User: The target is an alpha-E domain-containing protein from Pseudomonas aeruginosa.

Target sequence: NSATRRSTPAGGFIRLGTFIERADNTLRLLDARYQTQGEAALAGADEGTARGYYQWSALLRALSAFEGYTELYRASPNARNIAELLLLREDVPRSLLSCIEELSEILSGLPGVNGRPAQRLAAELEARVRYTGIDEVLEQGLHTWITDYILLVRQLANAIHSSYLEAA

Starting binder: MTVDEAYNKIVKKVKEKKDNGLSDEIILFMALFIYFIYATNFRAARDDEKGKKKAIEFVSKYGSPELLEKAKEILKKN

Predicted starting complex, target first:
């Protein structure tokens, strides 16, 4: 289990891979839903429709987030709340913020000073997402914001590669 | 740098230090890093199975038989 893997430095790379893939998957699935429904969904055009309900509910179930959504918002799924949940809520295991928090924690526990560039980048990303509100994301544009973070997650993975190749 | 080039760099470093006795802990650390590189390769299709294979090959050559079984168990669950 994850506890056993966390007790050894080598297990950190298994967990790093897990959370990088999870962050990438959450970002891509949310963006794909946004692309199919567009700006009209963010303006609420699909609220109260059977199609909107099923499509947003399917996304939430794919990310094991349906019950978390209903407990936190106590409302029918809508684009704004789903974006807030999946990007910014640290209490949602598959959210972007939760994944970045785990990545930062795992990196801080790896031995030596080899990973400082990756550790710095992860800490910077964590701070940026933690102090970002949903209105700021929507003002920037949801697709633009998600696309930027897809690239940043990939840059973090590359930084980890470089940092620990130099150490090896 | 490609993932295969990274793998070869790691192998080269191990060969340079093999006679001085790298610990099983270090070998496992390097093996799981090898897996990570292949599993998170955004420049090409990510390849978990190739990553697992490369990590196991690495341990089979440079680690103890006991470590090999441990590595197989760790990677089988993923």
């Amino acid at each position: 289990n994850s506890a056993t893997r966390r007790s050894t430095p080598a297990g950190g790379f298994i967990r790093l891979g897990t959370f990088i893939e999870r962050a990438d998957n959450t970002l891509r699935l949310l963006d794909a839903r946004y692309q199919t429904q567009g700006e009209a969904a963010l303006a609420g055009a699909d609220e109260g429709t059977a199609r909107g309900y099923y499509q947003w509910s399917a996304l939430l179930r794919a990310l094991s987030a349906f019950e978390g959504y209903t407990e936190l918002y106590r409302a029918s799924p809508n684009a704004r709340n789903i974006a807030e949940l999946l990007l910014l809520r640290e209490d949602v295991p598959r959210s972007l913020l939760s994944c970045i928090e785990e990545l930062s924690e795992i990196l801080s526990g790896l031995p030596g000073v080899n990973g400082r560039p990756a550790q710095r980048l992860a800490a910077e990303l964590e701070a940026r997402v933690r102090y970002t509100g949903i209105d700021e994301v929507l003002e920037q544009g949801l697709h633009t914001w998600i696309t930027d973070y897809i690239l940043l997650v990939r840059q973090l993975a590359n930084a980890i590669h470089s940092s620990y190749l130099e150490a090896a | 740098m490609t993932v295969d080039e990274a793998y070869n760099k790691i192998v080269k470093k191990v060969k340079e230090k093999k006679d001085n006795g790298l610990s099983d802990e270090i070998i496992l650390f390097m093996a799981l890093f090898i897996y990570f590189i292949y599993a998170t390769n955004f420049r090409a299709a990510r390849d978990d199975e190739k990553g697992k294979k490369k990590a196991i090959e690495f341990v089979s050559k440079y680690g103890s038989p006991e470590l090999l079984e441990k590595a197989k168990e760790i990677l089988k669950k993923n």

Model: All structures and binding outcomes here are computed rather than measured.

User: Predict how editing the binder's lysine 13 to alanine and lysine 17 to glutamine affects complex formation.

Model: It is predicted to be strongly disfavoured, so the starting design remains the template, the best design so far. Binder Lys13 lies against target Ala168 and hydrogen-bonds to its backbone, while Lys17 has no steady contact. The candidate has no reliable bound structure. Losing that hydrogen bond may matter, but the edits are not separated.

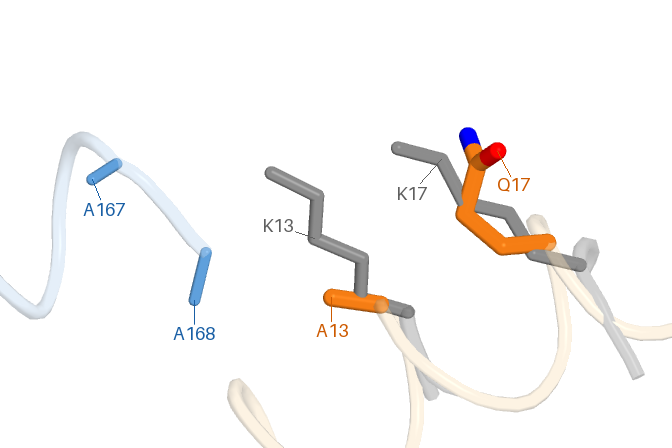
Lysine 13 to alanine and lysine 17 to glutamine near target Ala167 and Ala168, with old side chains gray, new ones orange and target residues blue. Only one of the repeated predictions is pictured each time, with dashes for its possible hydrogen bonds; the text counts only contacts that most of the models share.

User: Is the binder predicted to bind better or worse after phenylalanine 33 to methionine and phenylalanine 42 to leucine?

Model: Much worse, by prediction. Phe33, in the binder's second helix, nestles against target Phe13, His161, Tyr164 and Leu165. Binder Phe42, in a loop, covers target Ile20, Arg154 and Ala157. Both replacements are hydrophobic, yet no convincing complex emerges, suggesting that at least one site needs a broad, flat ring.

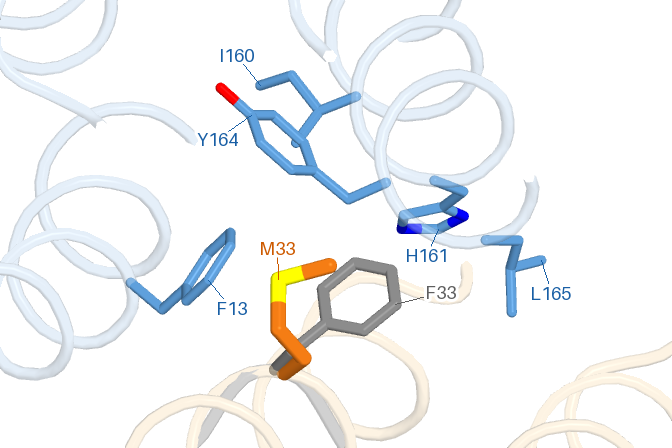
Phenylalanine 33 to methionine, overlaid on the template's pose beside target Phe13, His161, Tyr164 and Leu165.

User: For tighter predicted binding, is a candidate with phenylalanine 36 to methionine and arginine 46 to glutamate worth synthesizing?

Model: No, it is predicted to bind far worse. Binder Phe36 sits among target Phe13, Leu16, Gly17, Ile20, Ile160 and His161, and binder Arg46 forms a salt bridge with target Asp24. The candidate's placement is uncertain. Methionine may fill the hollow poorly, glutamate may repel the aspartate, or both.

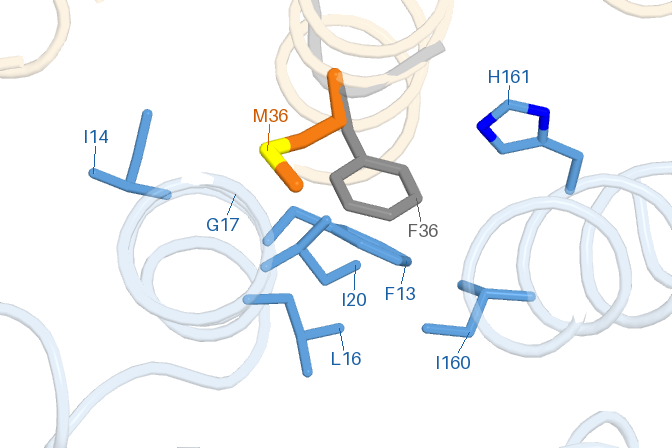
Phenylalanine 36 to methionine, overlaid on the template's pose among target Phe13, Gly17, Ile20 and His161.

User: Is phenylalanine 29 to methionine with isoleucine 37 to aspartate expected to bind better or worse than the template?

Model: Far worse, as computed. Binder Phe29 rests on target Pro9, Phe13, Pro111 and Tyr164, while binder Ile37 only grazes target His161 and Leu165. No dependable pose is found. The pair removes a ring and puts a charge beside a hydrophobic patch, and either could be costly.

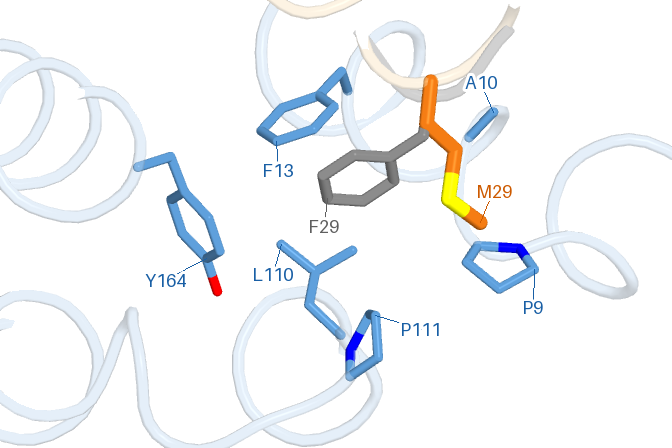
Phenylalanine 29 to methionine, overlaid on the template's pose near target Pro9, Phe13, Pro111 and Tyr164.

User: What happens to complex formation with alanine 6 to phenylalanine and phenylalanine 33 to arginine?

Model: It is predicted to be heavily disfavoured. Ala6, in the binder's first helix, shares target Leu165 with binder Phe33, and the candidate has no credible docking. A ring may crowd position 6, while arginine would bring charge into the largely nonpolar site at 33.

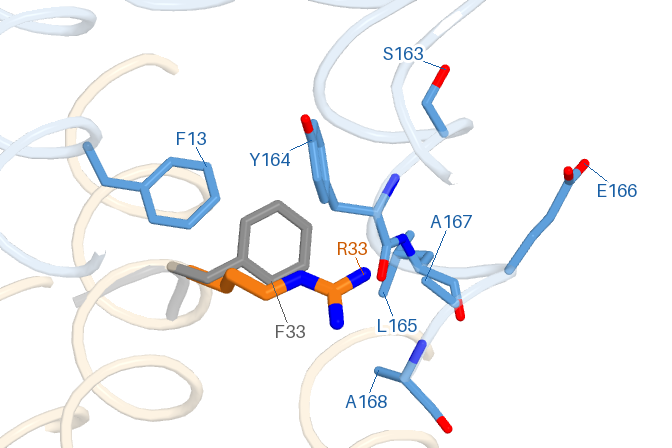
Phenylalanine 33 to arginine, overlaid on the template's pose near target Phe13, Tyr164 and Leu165.

User: Is predicted binding better or worse after phenylalanine 42 to glutamine alone?

Model: Much worse, as modelled. This edit by itself leaves the binder without a trustworthy pose. A flexible polar amide probably cannot replace the ring's packing against target Ile20, Ala157 and Arg154.

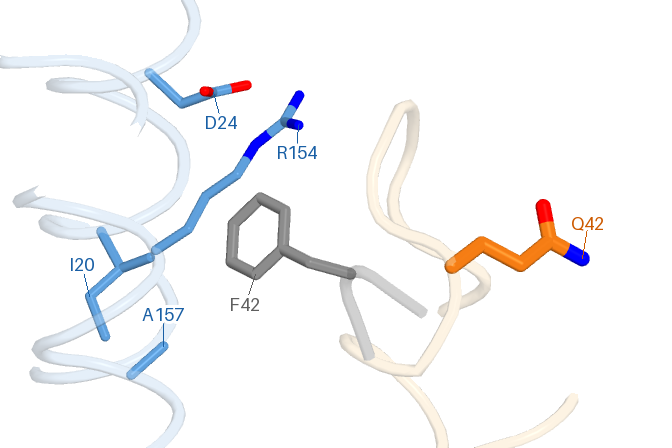
Phenylalanine 42 to glutamine, overlaid on the template's pose near target Ile20, Arg154 and Ala157.

User: Is threonine 40 to alanine worth making for higher predicted affinity?

Model: No, it is expected to bind much more weakly. Binder Thr40 touches target Ile20 and hydrogen-bonds to target His161. Alanine lacks the hydroxyl and offers less surface, which may explain why no well-defined complex forms.

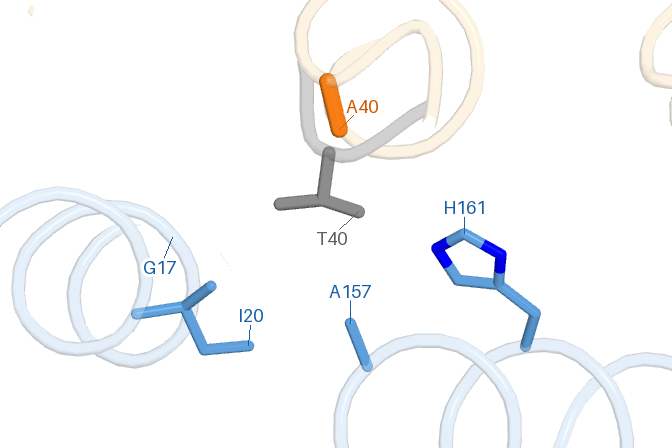
Threonine 40 to alanine, overlaid on the template's pose near target Ile20 and His161.

User: How would tyrosine 35 to glutamate with phenylalanine 42 to leucine compare with the template?

Model: It is expected to bind far worse, with no settled pose. Binder Tyr35 leans on target Ile14, an unpromising partner for a carboxylate, and position 42 again loses its ring. Leucine there appears only alongside other edits, so its share is unclear.

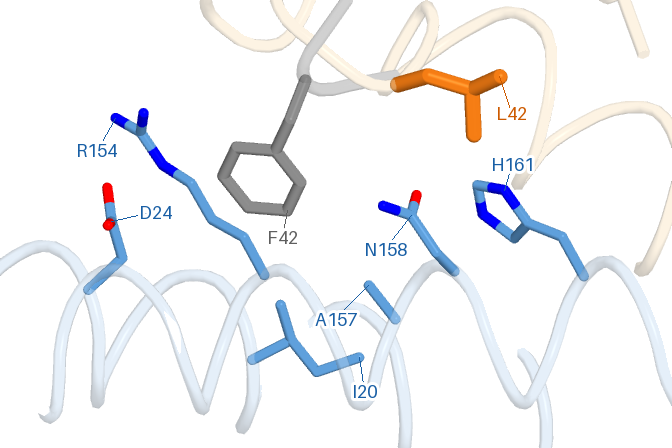
Phenylalanine 42 to leucine, overlaid on the template's pose near target Ile20, Arg154 and Ala157.

User: Predict the effect of leucine 28 to glutamine on complex formation.

Model: It is predicted to be sharply disfavoured. Binder Leu28 contacts only target Ala10, yet the candidate cannot be placed reliably. That small nonpolar contact may matter, or leucine may support the binder's own fold.

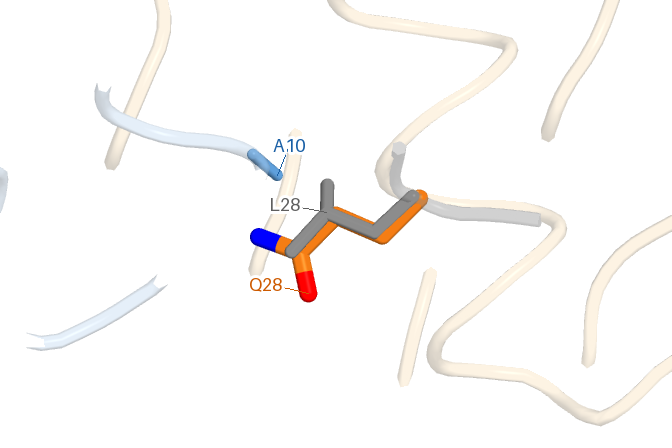
Leucine 28 to glutamine, overlaid on the template's pose beside target Ala10.

User: Would the binder do better or worse after isoleucine 26 to lysine?

Model: Much better, by prediction, and this candidate becomes the template. Ile26, in the binder's second helix, has no steady target contact, and Lys26 merely brushes target Ala167 and Ala168. So little contact does not explain the gain, though lysine may suit an exposed position better.

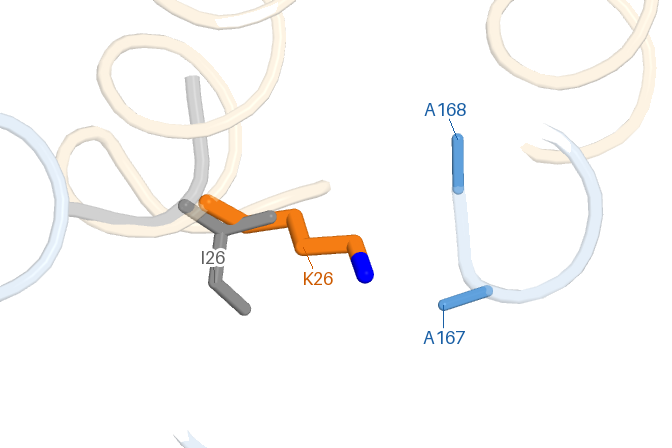
Isoleucine 26 to lysine near target Ala167 and Ala168.

User: If I want tighter predicted binding, should I synthesize phenylalanine 29 to isoleucine with leucine 32 to alanine?

Model: Probably not; predicted binding looks about unchanged, so the template stays. Binder position 29 trades target Ala10, Pro111 and Tyr164 for Pro9, keeping Phe13. Binder Ala32 retains target Ala10 and Ile14 but, like binder Phe36, loses Phe13. Elsewhere, binder Leu75 gains target Ile14, perhaps compensating, and binder Asp48 approaches the like-charged target Glu21.

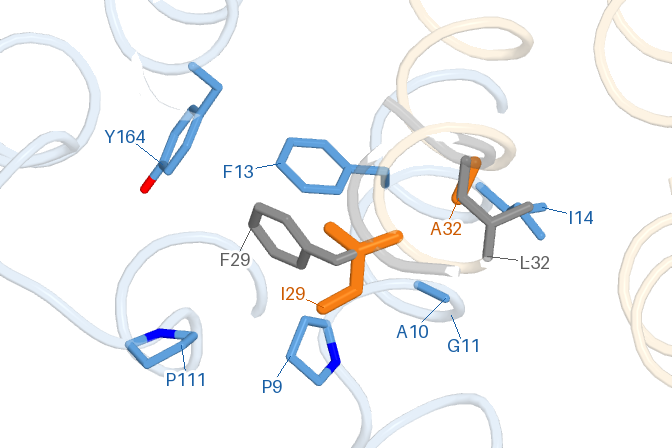
Phenylalanine 29 to isoleucine and leucine 32 to alanine near target Pro9, Ala10, Phe13 and Ile14.

User: Is phenylalanine 29 to isoleucine with leucine 32 to tyrosine predicted to bind better or worse than the template?

Model: Far worse, the prediction says, with no convincing bound arrangement. This differs from the previous candidate only at position 32, which points to tyrosine. Its ring is probably too bulky for the space binder Leu32 occupies against target Ala10, Phe13 and Ile14.

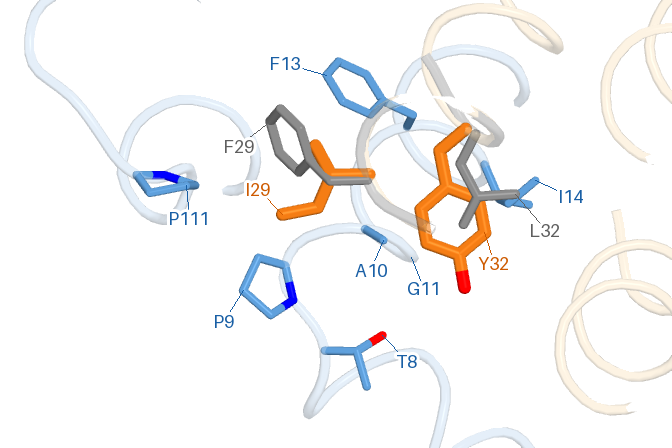
Phenylalanine 29 to isoleucine and leucine 32 to tyrosine, overlaid on the template's pose near target Ala10, Phe13 and Ile14.

User: What do aspartate 48 to serine and isoleucine 74 to leucine do to complex formation?

Model: It is predicted to be favoured, and both edits join Lys26 in the template. Position 48, in the binder's third helix, has no steady target contact either way. Position 74, in the fourth, skims target Ile14 before and after, but neighbouring Leu75 now settles against that residue. This packing may help, as may removing a negative charge that can approach target Glu21; neither edit can be credited alone.

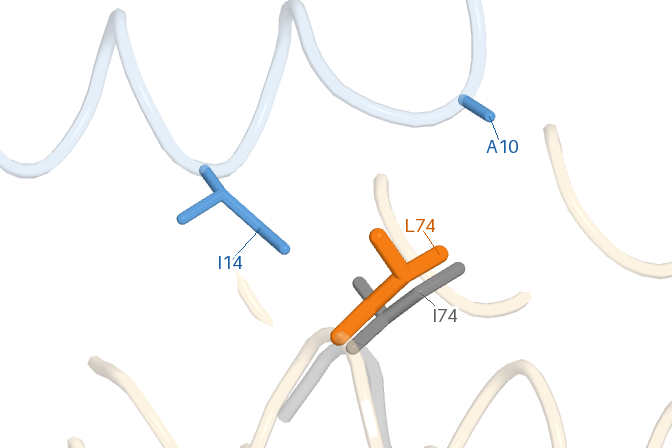
Isoleucine 74 to leucine near target Ala10 and Ile14.

User: Better or worse after leucine 32 to alanine by itself?

Model: Worse, by prediction. Binder Ala32 keeps target Ala10 and Ile14 but loses Phe13, and binder Phe29 loses target Pro111. Binder Arg46 gains a salt bridge to target Glu21 and a hydrogen bond to Asn25, and binder Leu74 meets target Ile14, but these seem insufficient. Alanine's earlier neutral result comes with Ile29 and a different template, so its cost probably depends on context.

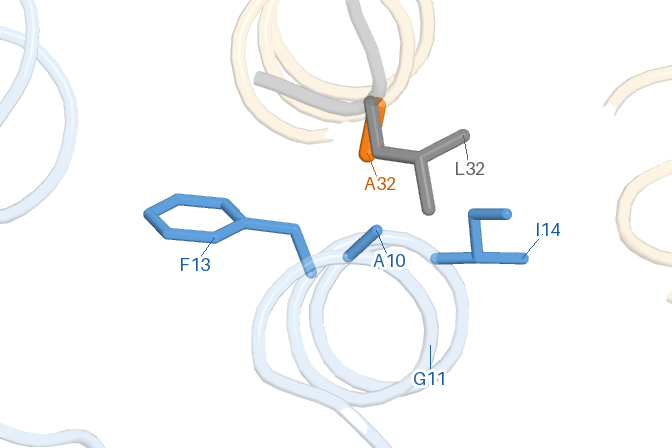
Leucine 32 to alanine near target Ala10, Phe13 and Ile14.

User: Is phenylalanine 42 to tyrosine worth synthesizing for stronger predicted binding?

Model: No, it is expected to bind worse. Binder Tyr42 still covers target Ile20, Arg154 and Ala157, but loses the contact Phe42 makes with target Asp24 in this template. The ring seems to preserve the pose, while the added hydroxyl may disturb the fit.

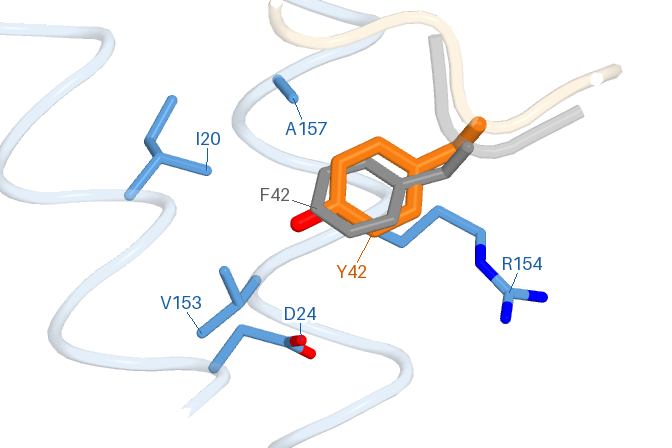
Phenylalanine 42 to tyrosine near target Ile20, Asp24, Arg154 and Ala157.

User: Is threonine 40 to isoleucine expected to bind better or worse than the template?

Model: Far worse, as modelled. Binder Ile40 keeps target Ile20 and adds Gly17, but loses the hydrogen bond to His161. With both smaller and larger nonpolar replacements faring badly, the hydroxyl looks important.

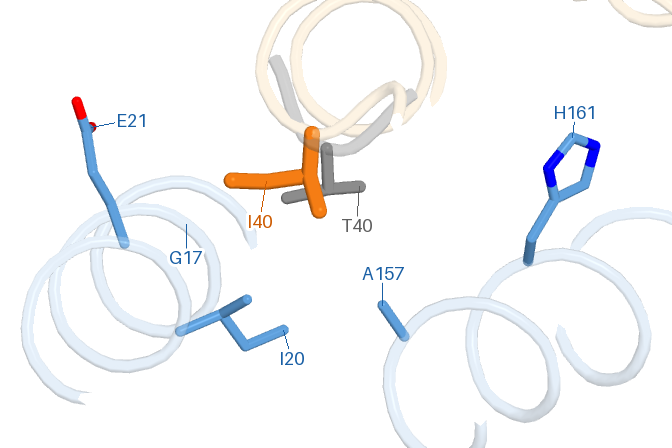
Threonine 40 to isoleucine near target Gly17, Ile20 and His161.

User: Predict the outcome of phenylalanine 29 to isoleucine with lysine 77 to glutamate.

Model: Complex formation is predicted to be disfavoured. Binder Ile29 keeps target Pro9 and gains Ala10 but gives up Phe13, Pro111 and Tyr164, and binder Leu32 also loses target Phe13. Position 77 has no steady target contact either way. Lost packing is a plausible cause, though the charge reversal could contribute.

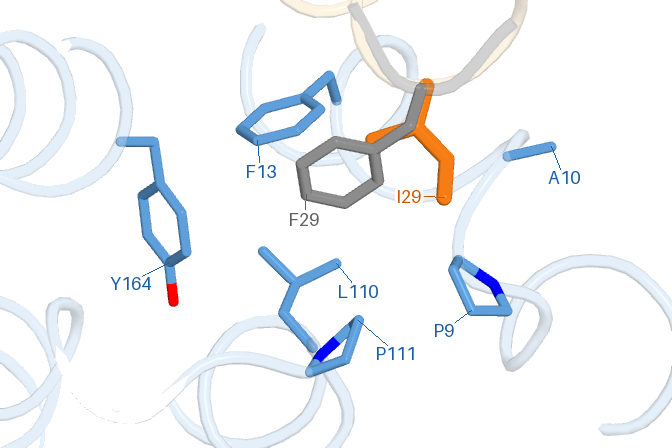
Phenylalanine 29 to isoleucine near target Pro9, Ala10, Phe13, Pro111 and Tyr164.

User: Which design is best overall, and what does this target want?

Model: The best carries isoleucine 26 to lysine, aspartate 48 to serine and isoleucine 74 to leucine. It is predicted to bind far better than the start, with a confidently modelled interface.

Final binder: MTVDEAYNKIVKKVKEKKDNGLSDEKILFMALFIYFIYATNFRAARDSEKGKKKAIEFVSKYGSPELLEKAKELLKKN

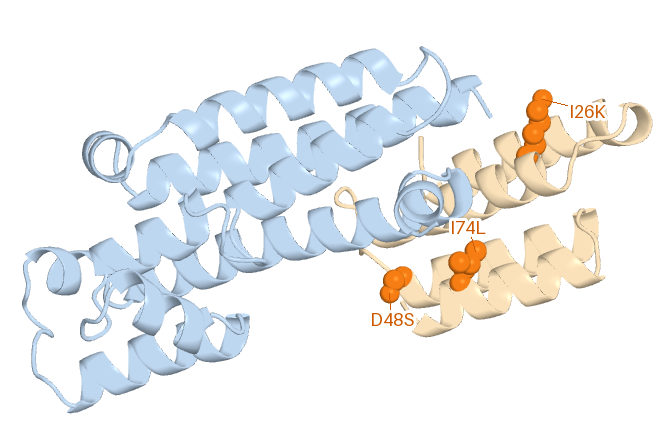
The final complex, with the target pale blue, the binder pale orange and side chains that differ from the start as orange spheres.

The predictions favour a hydrophobic face on the binder's second helix: Leu28 and Leu32 against target Ala10, and Phe29, Phe33 and Phe36 around target Phe13. The evidence for those three rings comes only from paired edits, and one pair tolerates Ile29. Binder position 40 wants threonine's hydroxyl for target His161, and position 42 a phenylalanine over target Ile20, Arg154 and Ala157. Binder Lys13 at the target's chain end and Arg46 opposite target Asp24 look worth keeping, though neither is changed alone.

The predictions argue against polar or charged replacements on the hydrophobic face, a bulky ring at binder position 32, and nonpolar side chains at 40. They favour preserving that core and editing its margins, as with binder Lys26 and the pairing of Ser48 and Leu74.